A nanobody against an IraD/Gp25-like protein, substitution by substitution

A histidine sat on a strand of the target, an IraD/Gp25-like domain-containing protein, offering a ring that could both lie against other side chains and form hydrogen bonds. Around it were more strands, a loop and a helix, and facing it was a 115-residue nanobody. Every structure here was modelled, and every effect on binding came from a computed assessment of the interface, not from an experiment.

Target: MSASLYDILYGYFESGIAIEDVSEKEQTVISVMDNIERILNSRAGAIMHLPDYGLPDMSTIFQALPSSAYVLMRAIEQTLLTYEPRLHAININIDEKNNDSMVLAYEMTCYFKEGGLVRYGTYFMPDGKARLKYTRKTHKL

Starting nanobody: QVQLVESGGALVQPGGSLRLSCAASGFTVSNAVMRWYRQAPGKEREWVAGMGINSGIPSYEDSVKGRFTISRDDARNTVYLQMNSLKPEDTAVYYCNVADEDEYWGQGTQVTVSS

Here is the predicted structure of the unmutated complex.
């Protein structure tokens, strides 16, 4: 079963798309995307027994750009590989064409243990909020 | 043309060691996510280990952690799987895999752990 148990119980992904409206493989892609978004919107130390769940303070990251973009990339890789068990490797590149003074943009290529890969656009807004998107053309299902 | 050729599979006794090799051509292994899978008779193929591009951080399936080590020799364009403390349940055909725009598999190498 590709969708998380939480997604199945509600009948929807966090994005609002009904589970019965997508293929089983696409359900997995969306479920992973939603979990990543939850993790990246959490801050390390906020969960007492999971002190490395989430990211460092985003205001510090934005104040120290552009060099801090590379620090953030390593933090993203570390927390996601710890807390998203369906992935075994992540390759992150700065998305230069969508990156500007208001948005820090990455392309995140996520490699699934069951095989294949998905590319997620990953965007950090000025308030530190992370948003993810994918397109069907950028993943192998 | 991408090609992956596995080698090093053999018959070994429980507790023994083997090193598998995956010689790659048509791409550079350091620029790709390289993986090892295995398939035991009558079972589905399962992921065993992987190695990322930029970080090179290895990852392992729980049952092989501490016993298996994935590594890379960039000069020889080759990926290795060092398998220690082998158990009968490690018996399988081992496959090298690369995923990029397309996914490619080698032909496999047989590992048999039996007394």

Residues are numbered sequentially along each chain, not by an antibody scheme. Each design was built on the best one so far, the incumbent, and compared with it.

The first design combined p.Asn54Gly, p.Ser55Gly and p.Pro58Thr in the nanobody's CDR2. Asn54 had grazed the target's Asn91, while the other two had no lasting contact. The ranking hardly moved, and the starting sequence stayed. None of the new residues engaged the target, suggesting that these positions contributed little.

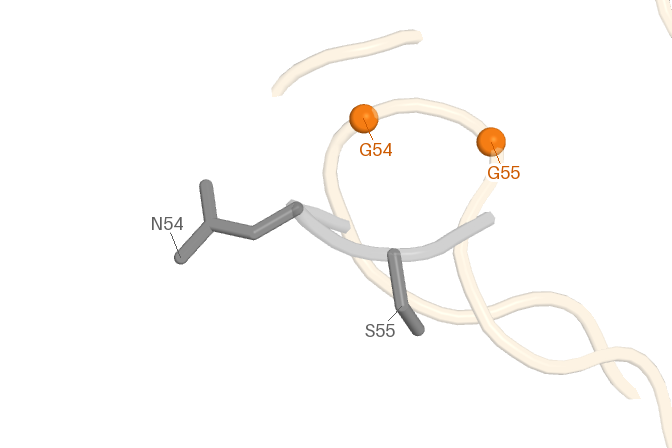
p.Asn54Gly and p.Ser55Gly, with the old binder laid onto the new pose, old side chains gray and new orange; target residues, blue in these close-ups, are too distant to appear. Here and below, any dashes link polar atoms that lie close in one sampled model; a bond that most other predictions lack is treated as absent in the text.

Next came p.Val33Phe in CDR1, with p.Ile57Glu and p.Ser59Val in CDR2. Val33 had rested against the target's Tyr111, Ile57 had brushed its Glu77, and Ser59 had hydrogen-bonded to its His88 backbone. Predicted affinity fell sharply, and the complex could not be modelled reliably. A bulky ring, neighboring negative charges or a lost hydroxyl could each have been responsible.

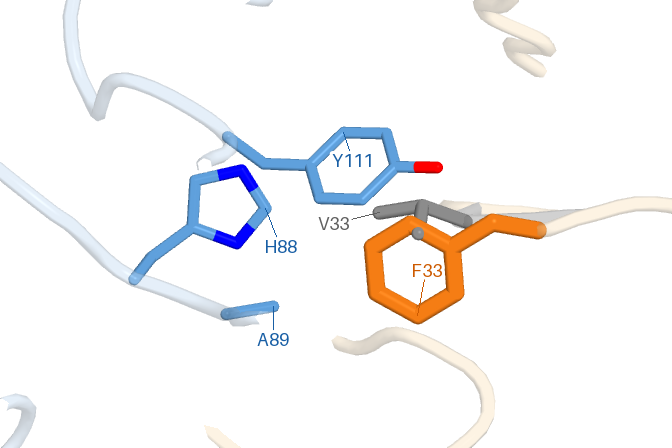
p.Val33Phe with the target's His88, Ala89 and Tyr111.

The substitution p.Arg35Leu changed a CDR1 residue that had lain against the target's His88, hydrogen-bonded to it, and bonded to the backbone of Phe112 and Gly116. This design ranked far lower, with no trustworthy binding pose. Leucine is shorter than arginine and has no side-chain donors, so it probably could not tie these parts of the site together.

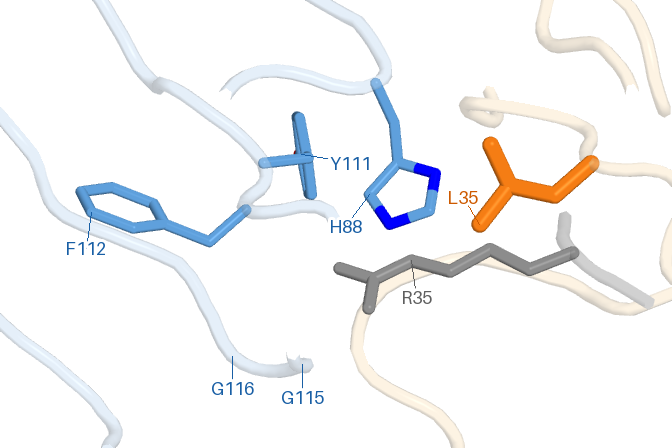
p.Arg35Leu with the target's His88, Tyr111, Phe112, Gly115 and Gly116.

In CDR2, p.Gly52Ser, p.Ile53Tyr and p.Asn54Ser were tried together. Ile53 had leaned on the target's Asn91, while Gly52 and Asn54 had only skimmed Ala89 and Asn91, respectively. The trio was predicted to weaken binding greatly, and the nanobody's placement became uncertain. Added bulk at 52 or 53 may have crowded the strand, though neither was tested alone.

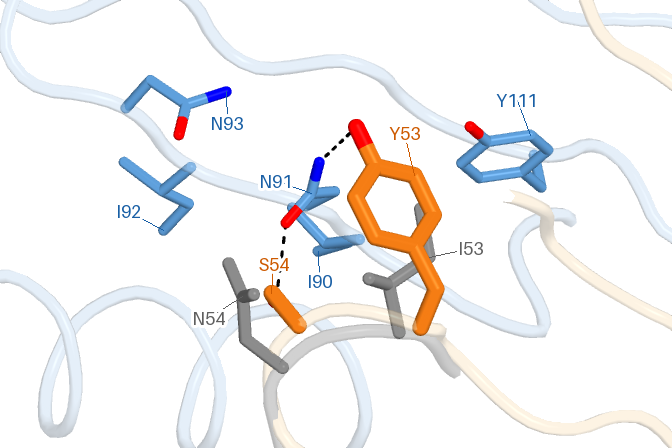
p.Ile53Tyr and p.Asn54Ser with the target's Ile90 to Asn93 and Tyr111.

With p.Ser59Asp, the serine that bonded to the target's His88 backbone became an acid. The design ranked lower and gave no dependable pose. If serine had been donating that hydrogen bond, a charged aspartate could not have taken over.

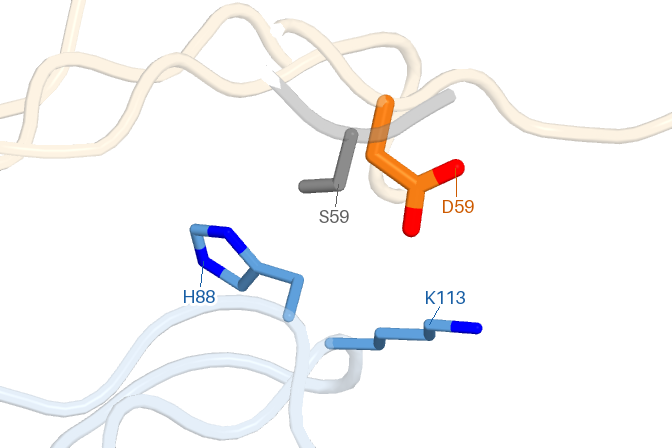
p.Ser59Asp with the target's His88 and Lys113.

Then p.Ile57Val trimmed the CDR2 side chain that had brushed the target's Glu77. Predicted affinity rose, and this design became the incumbent. Val57 made no persistent contact with the target, so the contacts did not explain the gain.

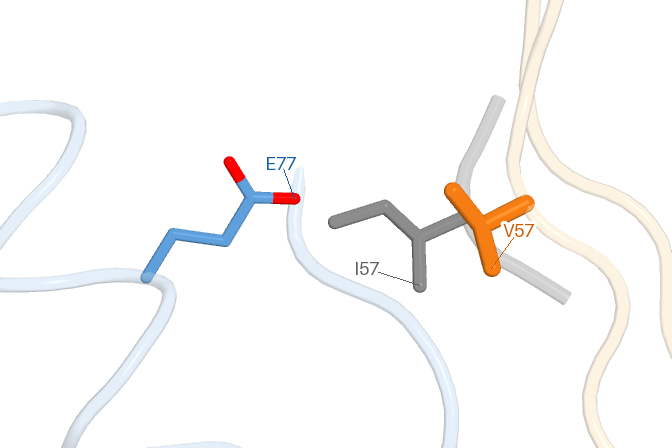
p.Ile57Val with the target's Glu77.

In CDR3, p.Glu103Gln neutralized a residue that had hydrogen-bonded to the target's Gly116 backbone. Predicted affinity was essentially unchanged, and the substitution was not kept. Gln103 only grazed Gly115 and Gly116, while the nanobody's Ala99 settled against Tyr111, perhaps offsetting the lost bond.

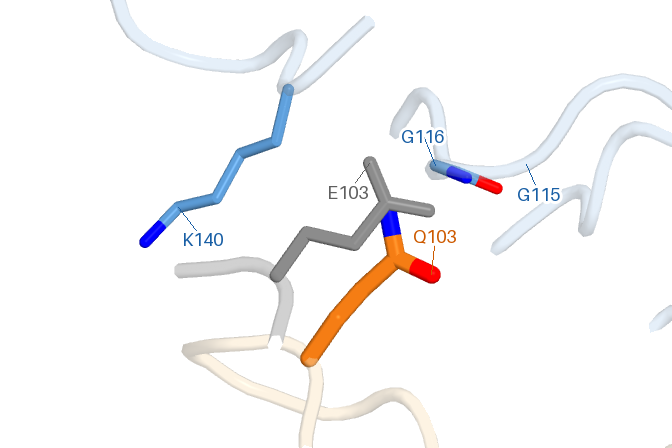
p.Glu103Gln with the target's Gly115, Gly116 and Lys140.

Another design touched all three CDRs with p.Val33Ile, p.Ser59Ile and p.Asp102Glu. Val33 had sat against the target's Tyr111; in this incumbent, Ser59 and Asp102 had made only glancing contact with His88 and Lys140, respectively. The combination was expected to reduce affinity severely, and no reliable pose emerged. All three side chains grew, so crowding was plausible, but no single culprit could be identified.

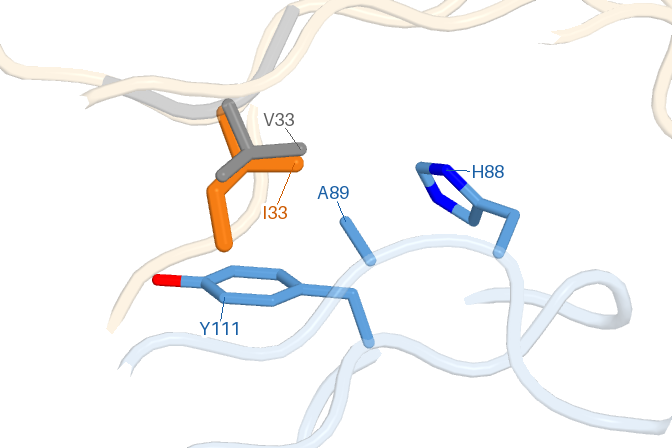
p.Val33Ile with the target's His88, Ala89 and Tyr111, the variant laid onto the earlier design's pose.

The substitution p.Ala99Gln lengthened a CDR3 residue that had scarcely reached the target's Tyr111 and Leu117. It ranked far higher and took over as the incumbent. Gln99 nestled against Tyr111, Gly116 and Leu117 and hydrogen-bonded to the Gly116 backbone. The nanobody's Glu101 and Asp102 also gained salt bridges to the target's Arg119 and Lys140, respectively. Glutamine apparently filled spare room while bringing an amide to exposed backbone, which may have steadied the whole loop.

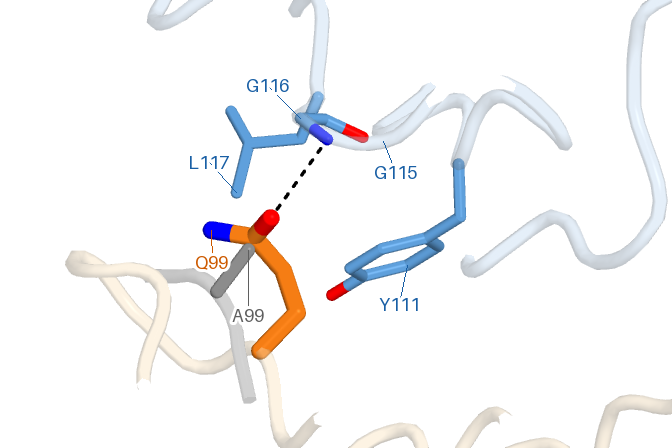
p.Ala99Gln with the target's Tyr111, Gly115, Gly116 and Leu117.

On that background came p.Ser59Arg, p.Asp100Thr and p.Glu103Gln. Ser59 had been in slight contact with the target's His88, and Asp100 with its Leu117; Glu103 had lain against Gly115 and bonded to the Gly116 backbone. Together they were expected to enhance affinity, and all three were carried forward. Arg59 stretched along His88 and the helix residue Leu81, hydrogen-bonding to the Leu81 backbone. Thr100 remained marginal, and Gln103 rested on Gly115 and Gly116. Arginine's reach was an appealing explanation, but the gain belonged to the group.

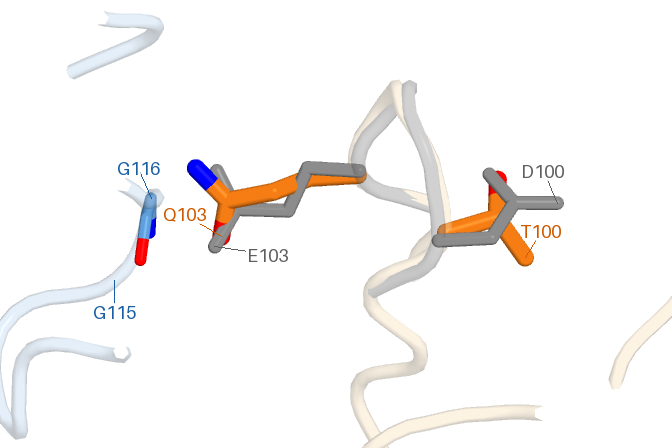
p.Glu103Gln and p.Asp100Thr with the target's Gly115 and Gly116.

Next, p.Gln99Leu replaced the glutamine that met the target's Tyr111, Gly116 and Leu117 and bonded to the Gly116 backbone. Predicted affinity dropped steeply, leaving the pose in doubt. Leucine has similar bulk but branches earlier and lacks an amide, so filling this space was probably not enough without the right shape and polarity.

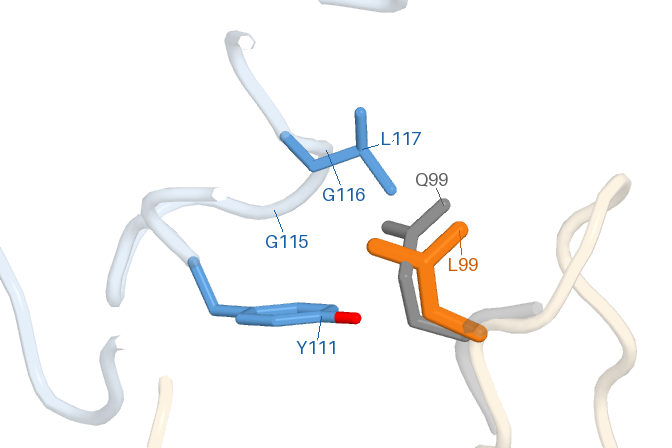
p.Gln99Leu with the target's Tyr111, Gly115, Gly116 and Leu117.

A further design joined p.Gly52Tyr, p.Arg59His and p.Gln99Leu. Gly52 had skimmed the target's Ala89, Arg59 had spanned Leu81 and His88, and Gln99 had held the patch around Gly116. It ranked far below the incumbent, without a credible pose. Since p.Gln99Leu had caused a large loss alone, little could be learned about its companions.

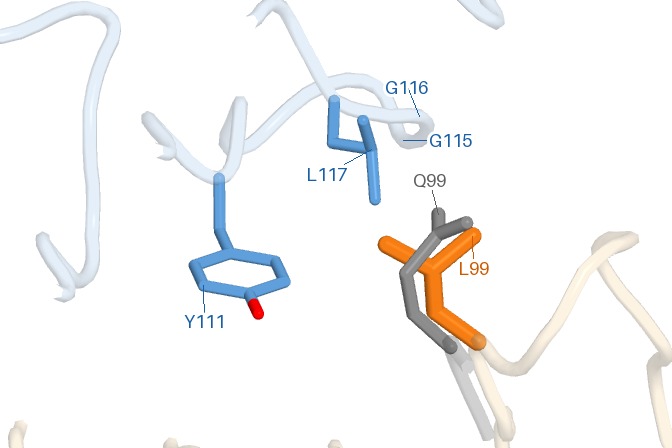
p.Gln99Leu, within the combined design, with the target's Tyr111, Gly115, Gly116 and Leu117.

With p.Gly50Arg, a long, charged side chain replaced a CDR2 glycine that had lightly touched the target's His88. This was predicted to weaken binding substantially, and the modelled arrangement was unreliable. The nanobody's Arg35, Trp47 and Arg59 already surrounded the histidine, probably leaving little room.

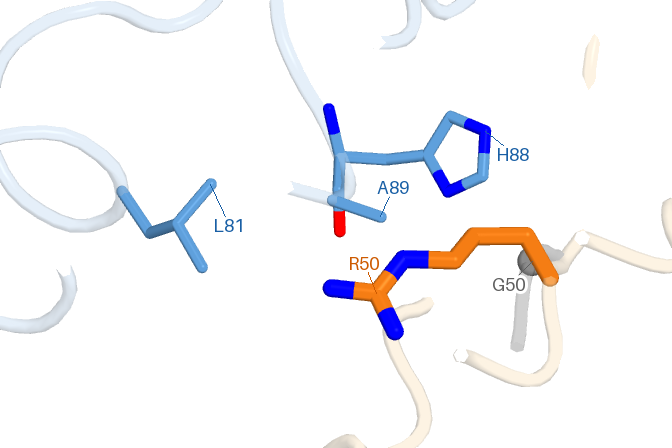
p.Gly50Arg with the target's Leu81, His88 and Ala89, the variant laid onto the earlier design's pose.

The same glycine beside the target's His88 was then changed by p.Gly50Ser. The design ranked much lower. Ser50 did press against His88 and hydrogen-bond to it, but the nanobody lost Arg35's bond to the Phe112 backbone, Arg59's contact with His88 and Asp102's salt bridge to Lys140. Even a small side chain seemed to unsettle its neighbors, at a cost greater than its own bond repaid.

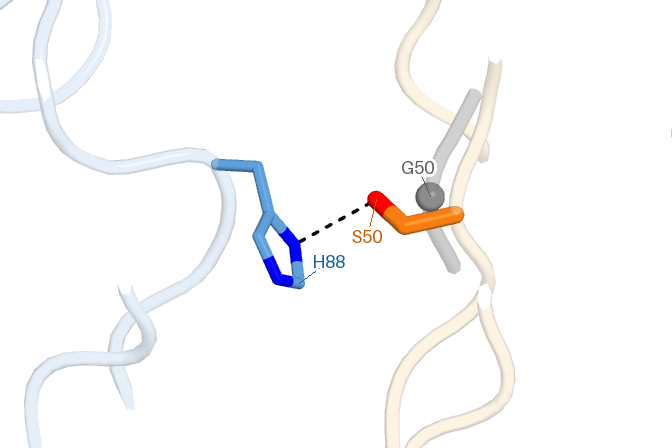
p.Gly50Ser with the target's His88.

The substitution p.Arg59Phe put an aromatic ring where arginine had lain along the target's Leu81 and His88 and bonded to the Leu81 backbone. Predicted affinity fell a long way, and no convincing pose was found. Phenylalanine is rigid and has no side-chain donor, so it presumably could not follow arginine's path to the helix.

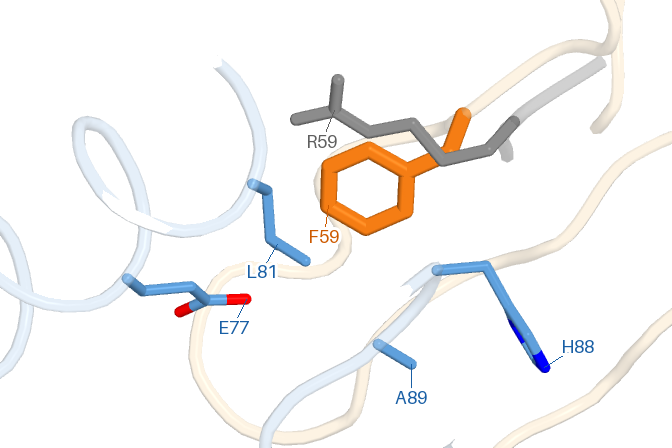
p.Arg59Phe with the target's Glu77, Leu81, His88 and Ala89.

The best design overall carried p.Ile57Val, p.Ser59Arg, p.Ala99Gln, p.Asp100Thr and p.Glu103Gln. It ranked far higher than the starting nanobody, and its interface was predicted with confidence.

Final nanobody: QVQLVESGGALVQPGGSLRLSCAASGFTVSNAVMRWYRQAPGKEREWVAGMGINSGVPRYEDSVKGRFTISRDDARNTVYLQMNSLKPEDTAVYYCNVQTEDQYWGQGTQVTVSS

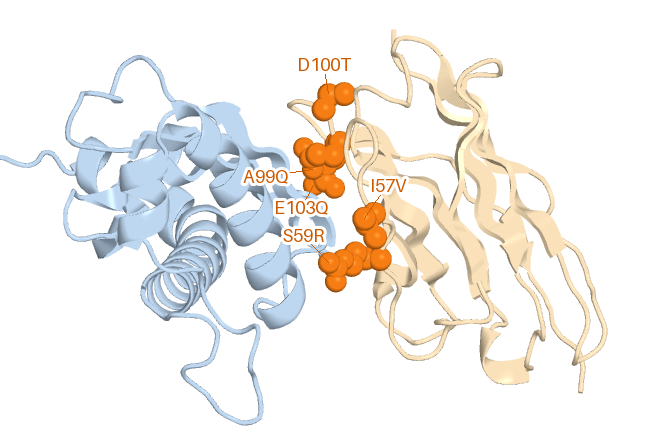
The final complex, with the target pale blue, the nanobody pale orange and side chains that differ from the start as orange spheres.

For this target, the predictions favored long polar side chains that lie along the surface and end in a hydrogen bond to backbone. In the nanobody, these were Arg35, reaching His88, Phe112 and Gly116; Gln99, between Tyr111 and Leu117 and bonded to Gly116; and Arg59, reaching Leu81. The framework aromatics Tyr37 and Trp47, never varied, covered the target's Lys113 loop and His88. Compact Val33 met Tyr111, while the acidic Glu101 and Asp102 complemented the target's Arg119 and Lys140.

The predictions argued against leucine at nanobody positions 35 and 99, aspartate or phenylalanine at 59, and replacing Gly50, where small and large side chains both fared poorly. Enlarging positions 33, 52 or 53 was suspect, though only tried in combinations. Around the target's His88, they favored leaving room for the existing contacts over adding another.